# Exploring a minibinder's interface with an Ltp family lipoprotein

The target is a bacterial lipoprotein of the Ltp family, and the sequence used here may be just one domain of it. The binding site spans parts of its helices and loops, mixing aromatic side chains with polar and charged ones.

Target sequence: MTGFSRDGLIDQLSSPYGDGYDRDDATVAVDSLSVDWNEQAVRSARQYLEMSGFSCRGLIEQLSSDFGEKFTRSQATYGARQAGAC

The starting design, an 84-residue helical minibinder: SLEKVKTILKEAAKFPKKMKDLAKVKKELEKKGKLIDAQAVQNVINFMENVYQNVKGGVLDDRIYKKVLFLVSLYDKIMMRAAQ

A model of the two together, with the target as the first chain:
Amino acid sequence: MTGFSRDGLIDQLSSPYGDGYDRDDATVAVDSLSVDWNEQAVRSARQYLEMSGFSCRGLIEQLSSDFGEKFTRSQATYGARQAGAC
Amino acid sequence: SLEKVKTILKEAAKFPKKMKDLAKVKKELEKKGKLIDAQAVQNVINFMENVYQNVKGGVLDDRIYKKVLFLVSLYDKIMMRAAQ
């Protein structure tokens, strides 16, 4: 399993094509976890670079986009830097 | 393995339609002025096109297999979010 963001996990749990939880319940559940979201962003960045070439800026955009991985921009920047794209 | 090759061919055959679906999502995002999101979708289209051309060229190894599976997951994620 690759890294996933807080907001991405909430989406997966609350999607009718996922687990179908009420969104407020999914939010409470995800916020109760002890997760290092920066380390999740590093894992995601490394996967993207393994699979396709990305510039520093392009990877940050991919990791932080609402149609990408939904990391915060700070988390995406940290992940891209630690993965070596920046 | 034979099962990985079967999966590559089966999923890649769906890529032309999936790229059309993604292009529609990109267009809708551009109309809403969400240009960074539209670029994230375009990146997936470009990635899918590259893998599709490799498969058509007979590249059917484990690296391509992993890329095909990753692209399917990225497509599903984008379409899920477009439906919200």
């Amino acid at each position: 399993m690759t890294g996933f963001s807080r907001d991405g996990l909430i989406d997966q749990l609350s999607s009718p094509y996922g687990d179908g939880y009420d969104r407020d319940d999914a939010t409470v559940a995800v916020d109760s976890l002890s997760v290092d979201w920066n380390e999740q962003a590093v894992r995601s960045a490394r996967q993207y670079l393994e699979m396709s070439g990305f510039s520093c800026r392009g990877l940050i955009e991919q990791l932080s986009s609402d149609f990408g991985e939904k990391f915060t921009r700070s988390q995406a920047t940290y992940g891209a830097r630690q993965a070596g794209a920046c | 393995s034979l099962e990985k090759v079967k999966t590559i061919l089966k999923e890649a055959a769906k890529f032309p339609k999936k790229m059309k679906d993604l292009a529609k999502v990109k267009k809708e995002l551009e109309k809403k002025g969400k240009l960074i999101d539209a670029q994230a979708v375009q990146n997936v289209i470009n990635f899918m096109e590259n893998v599709y051309q490799n498969v058509k060229g007979g590249v059917l190894d484990d690296r391509i297999y992993k890329k095909v599976l990753f692209l399917v997951s990225l497509y599903d994620k984008i379409m899920m979010r477009a439906a919200q």

On the target, the helical part of the site includes D11, Q47, Y48, M51, E61 and Q62, while loops supply S15, Y17, S52, F54 and the stretch from S65 to K70. Every structure and outcome below comes from computer models of the interface, with nothing measured in the lab. Each round alters the parent sequence, meaning the best design so far, and is judged against it.

## Round 1: A40M

Does A40M, in the binder's second helix, weaken or strengthen its grip? It weakens the predicted grip, so alanine stays.

A40 makes a backbone hydrogen bond to target Q62. Methionine instead lies against target Q62, S65 and F67, while binder V25 loses touch with F67 and binder D37 loses its hydrogen bond to the backbone of target D66. The longer side chain may be nudging its neighbours off that loop.

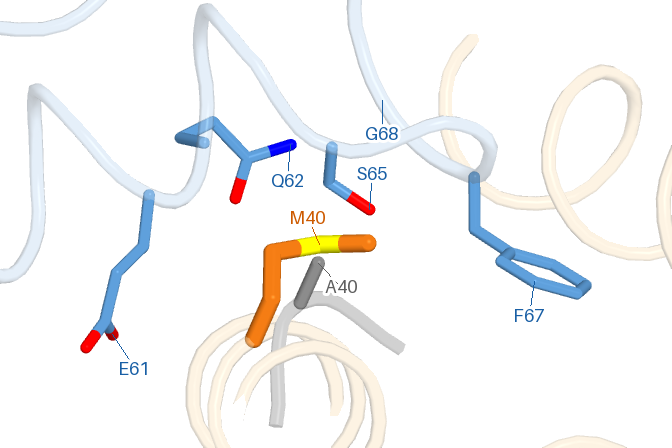
A40M, with the old side chain in gray, the new one in orange, and target E61, Q62, S65, F67 and G68 in blue. Here and below, any dashes link polar atoms that lie close in one sampled model; the text follows the consensus of the predictions, so the two can differ.

## Round 2: R63K

Is R63K, in the third helix, a neutral change for binding? Yes, it is predicted to be neutral, and it is not adopted.

Neither side chain holds a steady contact with the target, and both are positively charged, so the interface probably sees little difference.

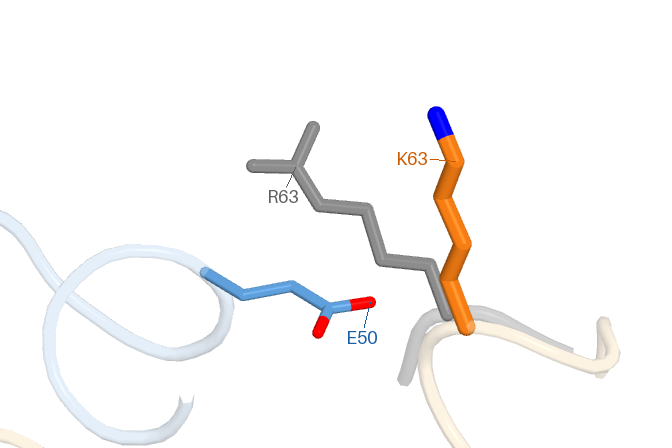
R63K, shown with target E50.

## Round 3: R81Q

Does binding rise after R81Q, near the end of the third helix? No, predicted binding stays about flat, and R81 remains.

Arginine forms a salt bridge with target D11, hydrogen bonds to the backbone of target D66 and G68, and rests against target F67 and the like-charged K70. Glutamine touches D66 and F67 and hydrogen bonds to K70. Replacing a repulsion with a hydrogen bond may make up for the polar contacts it gives away.

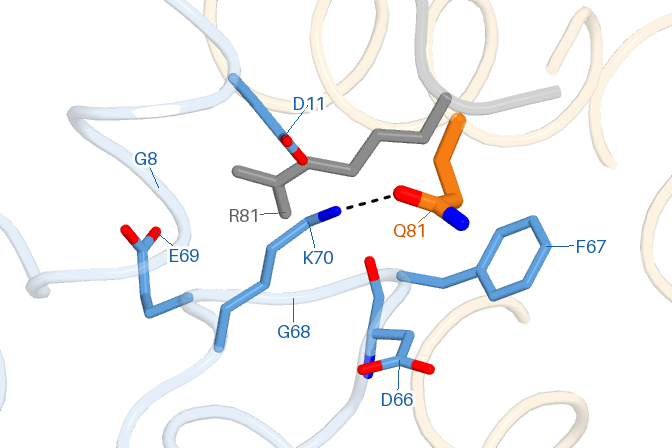
R81Q among target G8, D11 and the stretch from D66 to K70.

## Round 4: L29M

Does L29M, in the first helix, tighten or loosen the binder's hold? The modelled hold loosens, and leucine is kept.

Both residues sit against target F67, so the contacts don't explain the loss. One possibility is that branched leucine fits this space better than the more flexible methionine.

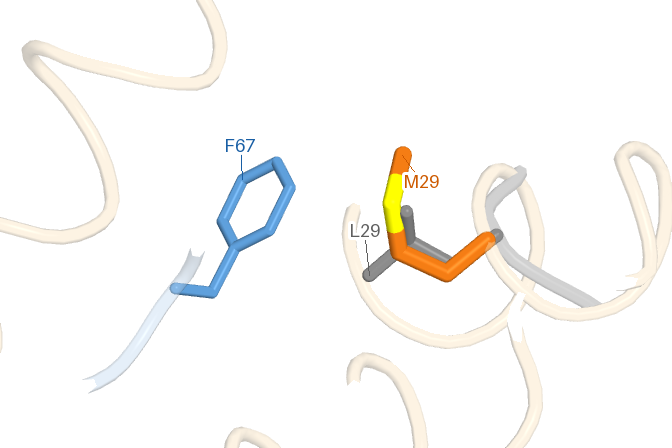
L29M beside target F67.

## Round 5: I64M

Is I64M, in the third helix, neutral as far as binding goes? Yes, computed binding is about the same, and the parent sequence stands.

One hydrophobic residue replaces another, and neither engages the target consistently, which probably explains the indifference.

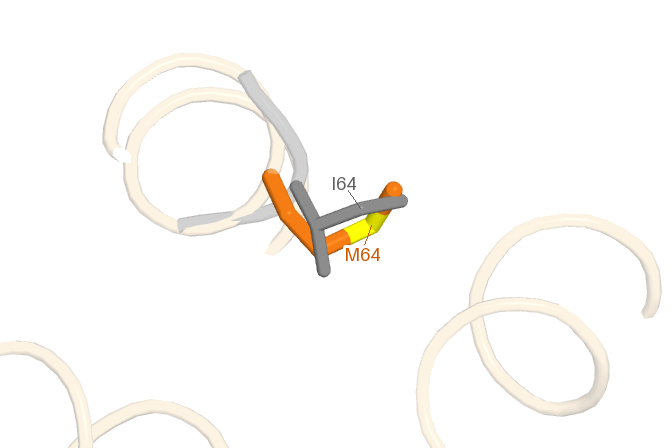
I64M, with no target residue near enough to draw.

## Round 6: Q42L

Does binding increase with Q42L, in the second helix? Yes, predicted binding rises, and L42 joins the parent sequence.

Neither residue has a lasting contact with the target, but the interface shifts elsewhere. Binder F47 gains target Y48 and F54, and binder L71 meets target M51. Meanwhile, binder N43 and I78 stop packing against target F54 and F67, respectively. The benefit looks indirect: leucine favors helices and may alter how this one settles against the target.

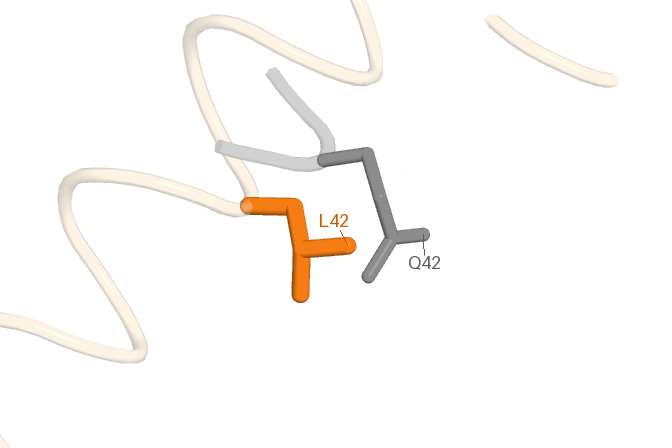
Q42L, with no target residue in drawing range.

## Round 7: M80D

Does M80D, late in the third helix, strengthen or weaken the grip? It is predicted to weaken it, so the substitution is set aside.

Methionine lies across target D11, Q12 and S15, whereas aspartate only hydrogen bonds to S15. Farther off, binder F47 and L71 lose the contacts they gained in round 6, while binder N43 picks up target F54 and binder K66 picks up target M51. The cost may come from this wider rearrangement as much as from the local swap.

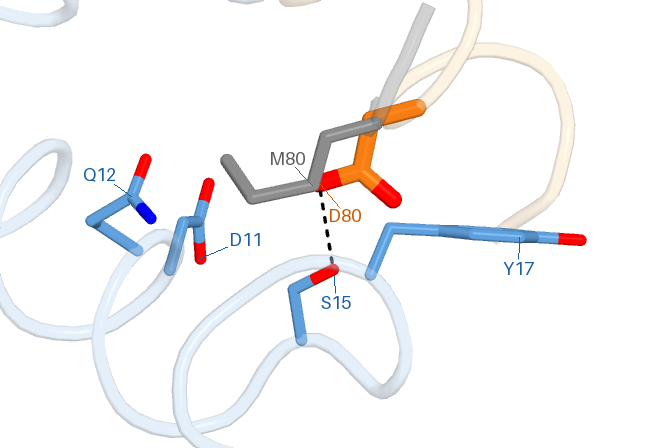
M80D with target D11, Q12, S15 and Y17.

## Round 8: L29P

Is L29P a neutral substitution? No, it is predicted to be severely detrimental, and L29 stays.

Leucine rests on target F67, but with proline the modelling finds no reliable placement for the binder. Proline lacks the backbone NH that helical hydrogen bonding needs, so it plausibly distorts the first helix as well as removing leucine's packing surface.

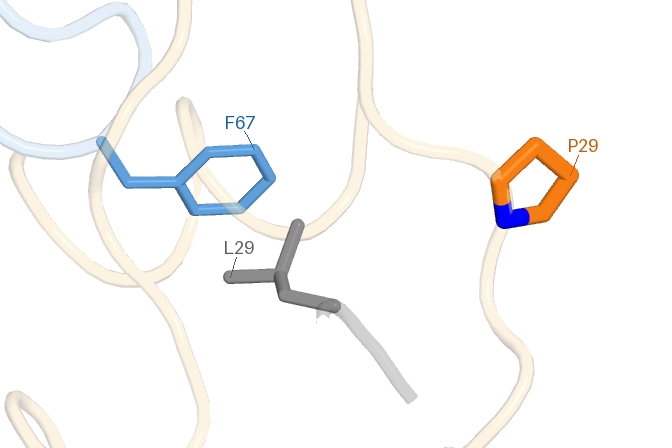
L29P laid onto the parent's pose, beside target F67.

## Round 9: F47M

Does binding go up after F47M, in the second helix? Yes, computed binding rises, and M47 is carried forward.

Phenylalanine touches target Y48, M51, S52 and F54. Methionine keeps only Y48 and M51, and binder I78 regains target F67. Removing the rigid ring may let the helices seat more comfortably, even though this position now reaches less of the target.

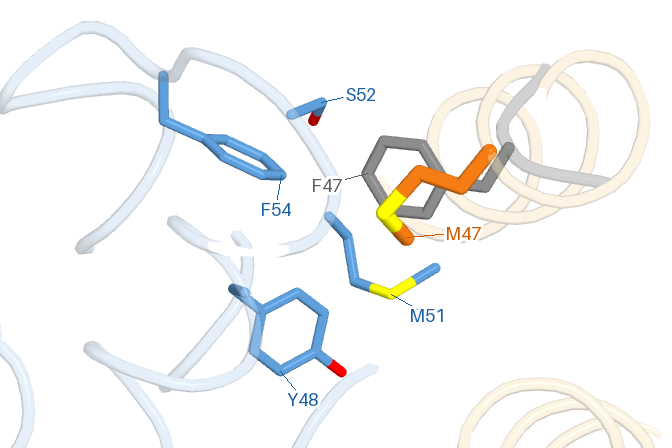
F47M with target Y48, M51, S52 and F54.

## Round 10: V5I, L74V and K77R

Do V5I, L74V and K77R together weaken or strengthen the grip? Neither: the predicted grip is essentially unchanged, and none is kept.

Position 5, in the first helix, has no steady target contact either way. In the third helix, L74 packs against target Y48, while the shorter valine only grazes Y48 and E69. Arginine preserves lysine's salt bridge to target E69. Elsewhere, binder D37 trades its hydrogen bond to target S65 for packing against target D66, and binder I78 leaves target F67. These conservative changes may each be mild, or they may cancel.

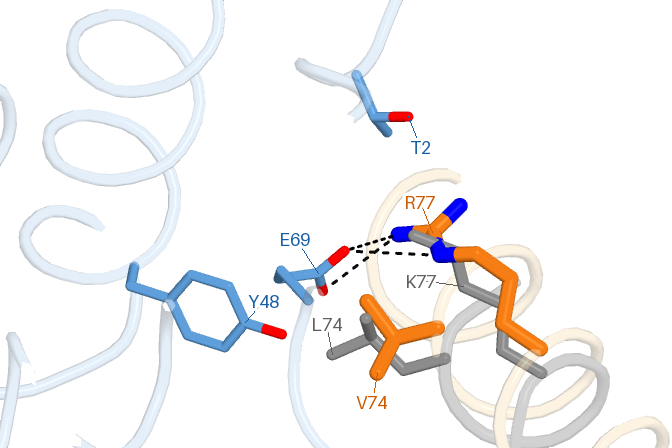
K77R and L74V with target T2, Y48 and E69.

## Round 11: M80D

Is M80D neutral now that the parent sequence carries M47? Yes, this time it is predicted to be about neutral, and the parent is unchanged.

Aspartate again gives up methionine's packing for a hydrogen bond to target S15, and now also touches target Y17. Binder I78 loses target F67, but binder positions 47 and 71 hold their contacts, unlike in round 7. The effect of a substitution seems to depend on the sequence around it.

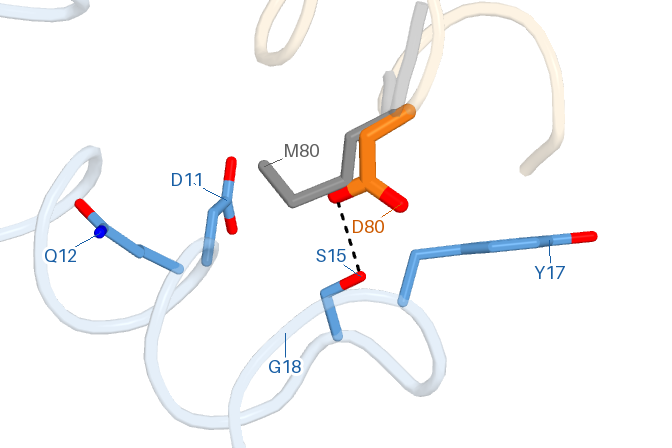
M80D with target D11, Q12, S15, Y17 and G18.

## Round 12: D37Q, K67S and L74Y

Does binding rise after D37Q in the second helix, with K67S and L74Y in the third? No, predicted binding falls steeply, and all three are dropped.

D37 hydrogen bonds to target S65 and the backbone of target D66; glutamine loses those bonds and retains only the contact with target F67. Serine, like the lysine before it, touches target M51. Tyrosine exchanges leucine's packing against target Y48 for a hydrogen bond to the backbone of target F67. Binder I36 also parts from target E61. Losing the aspartate's bonds is a plausible cause, though this round cannot separate the substitutions.

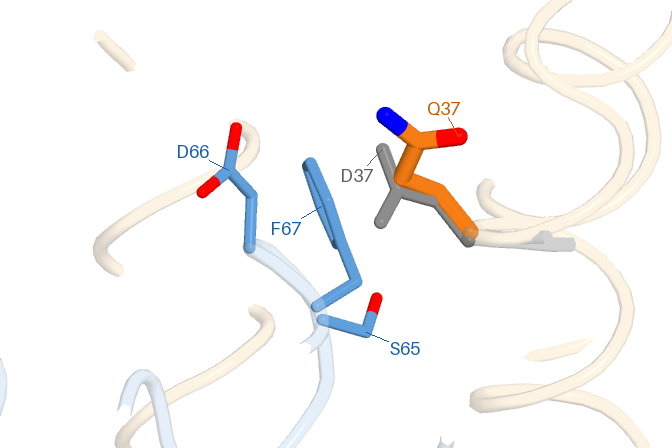
D37Q with target S65, D66 and F67.

## Round 13: L29F, F70H and L71I

Do L29F, F70H and L71I tighten or loosen the hold? They loosen the predicted hold drastically and are discarded.

In the parent, L29 meets target F67, F70 lies across target Q47, Y48 and M51, and L71 also touches M51. The variant yields no trustworthy bound arrangement, so its contacts can't be read. Adding bulk in the first helix while changing polarity and branching in the third may disturb both hydrophobic patches at once.

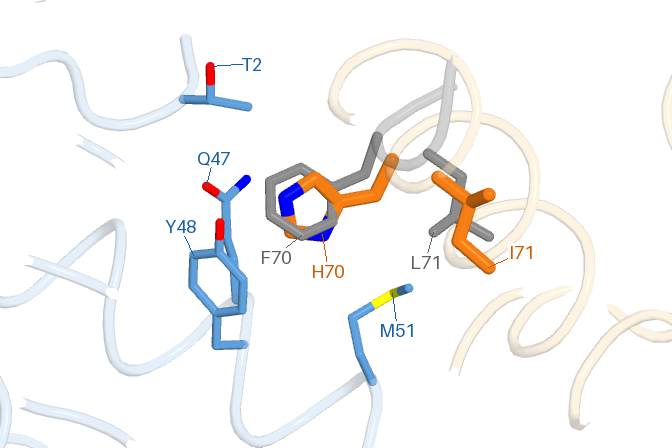
F70H and L71I with target T2, Q47, Y48 and M51.

## Round 14: L2E, E49K and M80D

Is the combination of L2E, E49K and M80D neutral? No, it is predicted to be beneficial, and all three enter the parent sequence.

Positions 2 and 49, in the first and second helices, make no steady target contact before or after. Aspartate at 80 once more replaces packing against target D11, Q12 and S15 with a hydrogen bond to S15. These contacts don't explain the gain. M80D alone was about neutral on this same parent, so the other substitutions probably contribute, perhaps through the binder's charge distribution, but neither is tested separately.

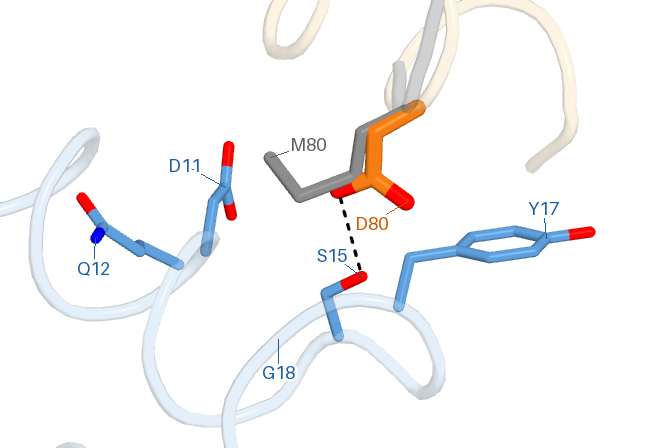
M80D near target D11, Q12, S15, Y17 and G18.

## Round 15: M47A

Does binding climb with M47A? No, modelled binding stays roughly level, and methionine remains.

Alanine still touches target M51 but no longer reaches target Y48. That so small a residue does about as well suggests that the gain in round 9 came more from removing phenylalanine than from anything special about methionine.

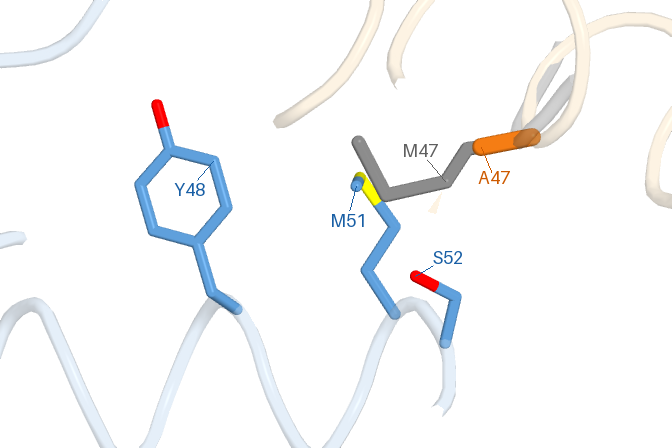
M47A with target Y48, M51 and S52.

## Round 16: D37T

Does D37T weaken or strengthen the grip? It greatly weakens the predicted grip, so D37 is retained.

Threonine stays against target F67 but loses the hydrogen bonds to target S65 and the D66 backbone. New contacts from binder A82 to target F67 and binder A83 to target Y17 do not compensate. Together with round 12, this suggests that aspartate's carboxylate suits the loop well enough to outweigh the nearby negative charge of target D66.

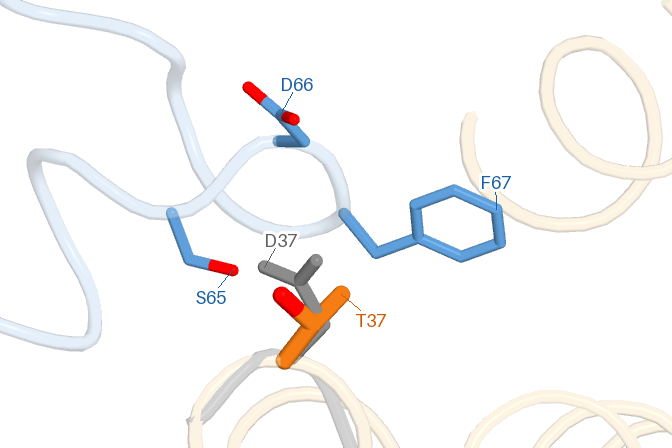
D37T with target S65, D66 and F67.

## Round 17: V51W, F70Y and L71W

Are V51W, F70Y and L71W neutral as a set? No, they are predicted to be highly detrimental, and none is adopted.

Binder V51, in the second helix, just brushes target M51, and binder L71 packs against it; neither tryptophan keeps a steady target contact. Tyrosine at 70 holds target Q47 and M51 but loses Y48. Binder M47 also shifts from target M51 to S52 and F54. The larger side chains probably overcrowd this patch.

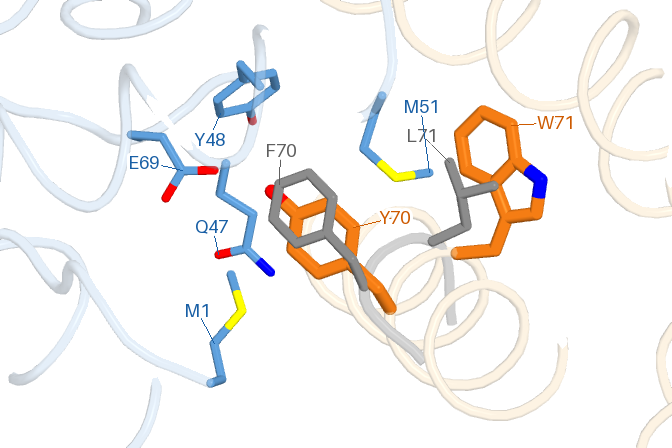
F70Y and L71W with target M1, Q47, Y48, M51 and E69.

## Round 18: L29W, V44Y and D80H

Does binding rise after L29W, V44Y and D80H? No, computed binding drops sharply, and the parent sequence stands.

Tryptophan keeps leucine's contact with target F67, and histidine touches target S15 without aspartate's hydrogen bond. In the second helix, V44 only skims target Q62, whereas tyrosine packs against and hydrogen bonds to target Y48 and Q62, and also bonds to the F67 backbone. However, binder D37 loses its bond to target S65, and binder L74 loses target Y48. The added bulk may displace better interactions than it creates, though no single substitution can be blamed.

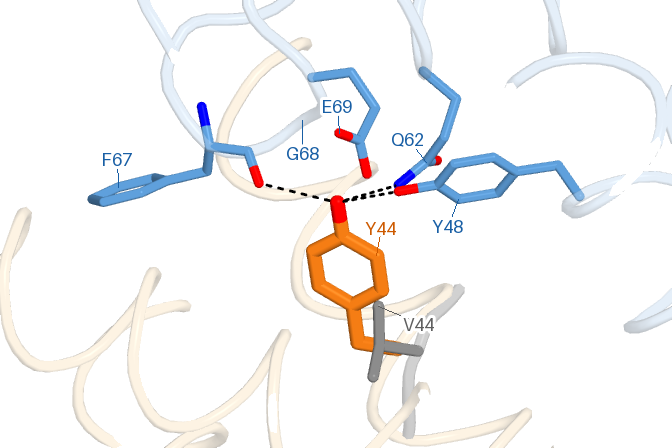
V44Y with target Y48, Q62, F67, G68 and E69.

## Round 19: R81D

Does R81D tighten or loosen the binder's hold? It loosens the predicted hold, and arginine stays.

Aspartate still touches target F67 and gains a salt bridge with target K70, but it loses the hydrogen bonds to the loop's backbone and places a negative charge near target D11. Glutamine gave up the same arginine bonds in round 3 at no clear cost, so repulsion from D11 is a likely culprit.

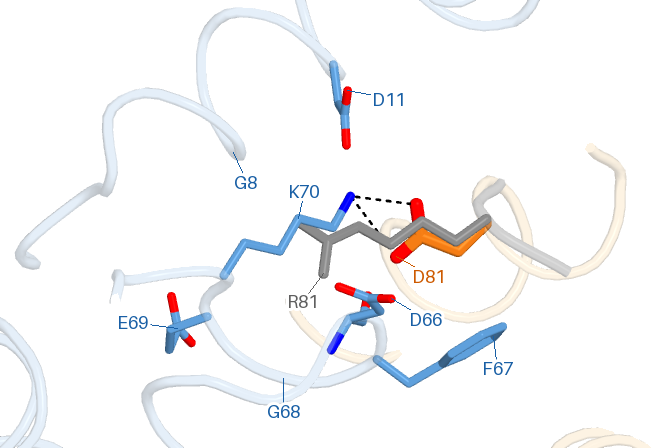
R81D among target G8, D11 and the stretch from D66 to K70.

## What this target wants from a binder

The best design comes from round 14. It carries L2E, Q42L, F47M, E49K and M80D, has a confidently modelled interface, and is predicted to bind far better than the starting design.

Final sequence: SEEKVKTILKEAAKFPKKMKDLAKVKKELEKKGKLIDAQAVLNVINMMKNVYQNVKGGVLDDRIYKKVLFLVSLYDKIMDRAAQ

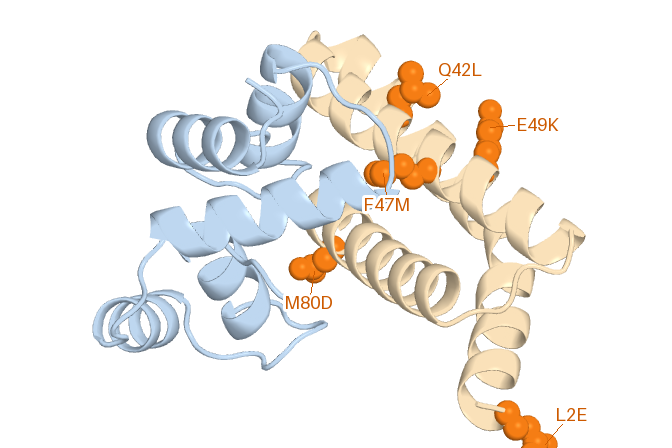
The whole final complex, with the target in pale blue, the binder in pale orange, and side chains that differ from the start as orange spheres.

The predictions favor hydrophobic packing around two target patches. Binder V25, L29, V41 and I78 gather around target F67, with leucine preferred to methionine at 29. Binder M47, F70, L71 and L74 cover target Y48 and M51, and methionine or alanine appears to suit position 47 better than phenylalanine.

Among the polar contacts, the strongest case is for aspartate at binder 37, hydrogen bonded to target S65 and the D66 backbone. Binder A40, best left small, and N43 bond to target Q62, and a positive residue at binder 77 pairs with target E69. Binder position 81 accepts arginine or glutamine, while the value of aspartate at 80 depends on context. Positions without steady target contact matter too, as Q42L shows.

The predictions argue against proline at binder 29, a negative charge at 81, and loading the interface with several larger aromatic residues at once. They favor side chains that fit while leaving the binder's existing hold on the target's F67 loop and Y48–M51 patch intact.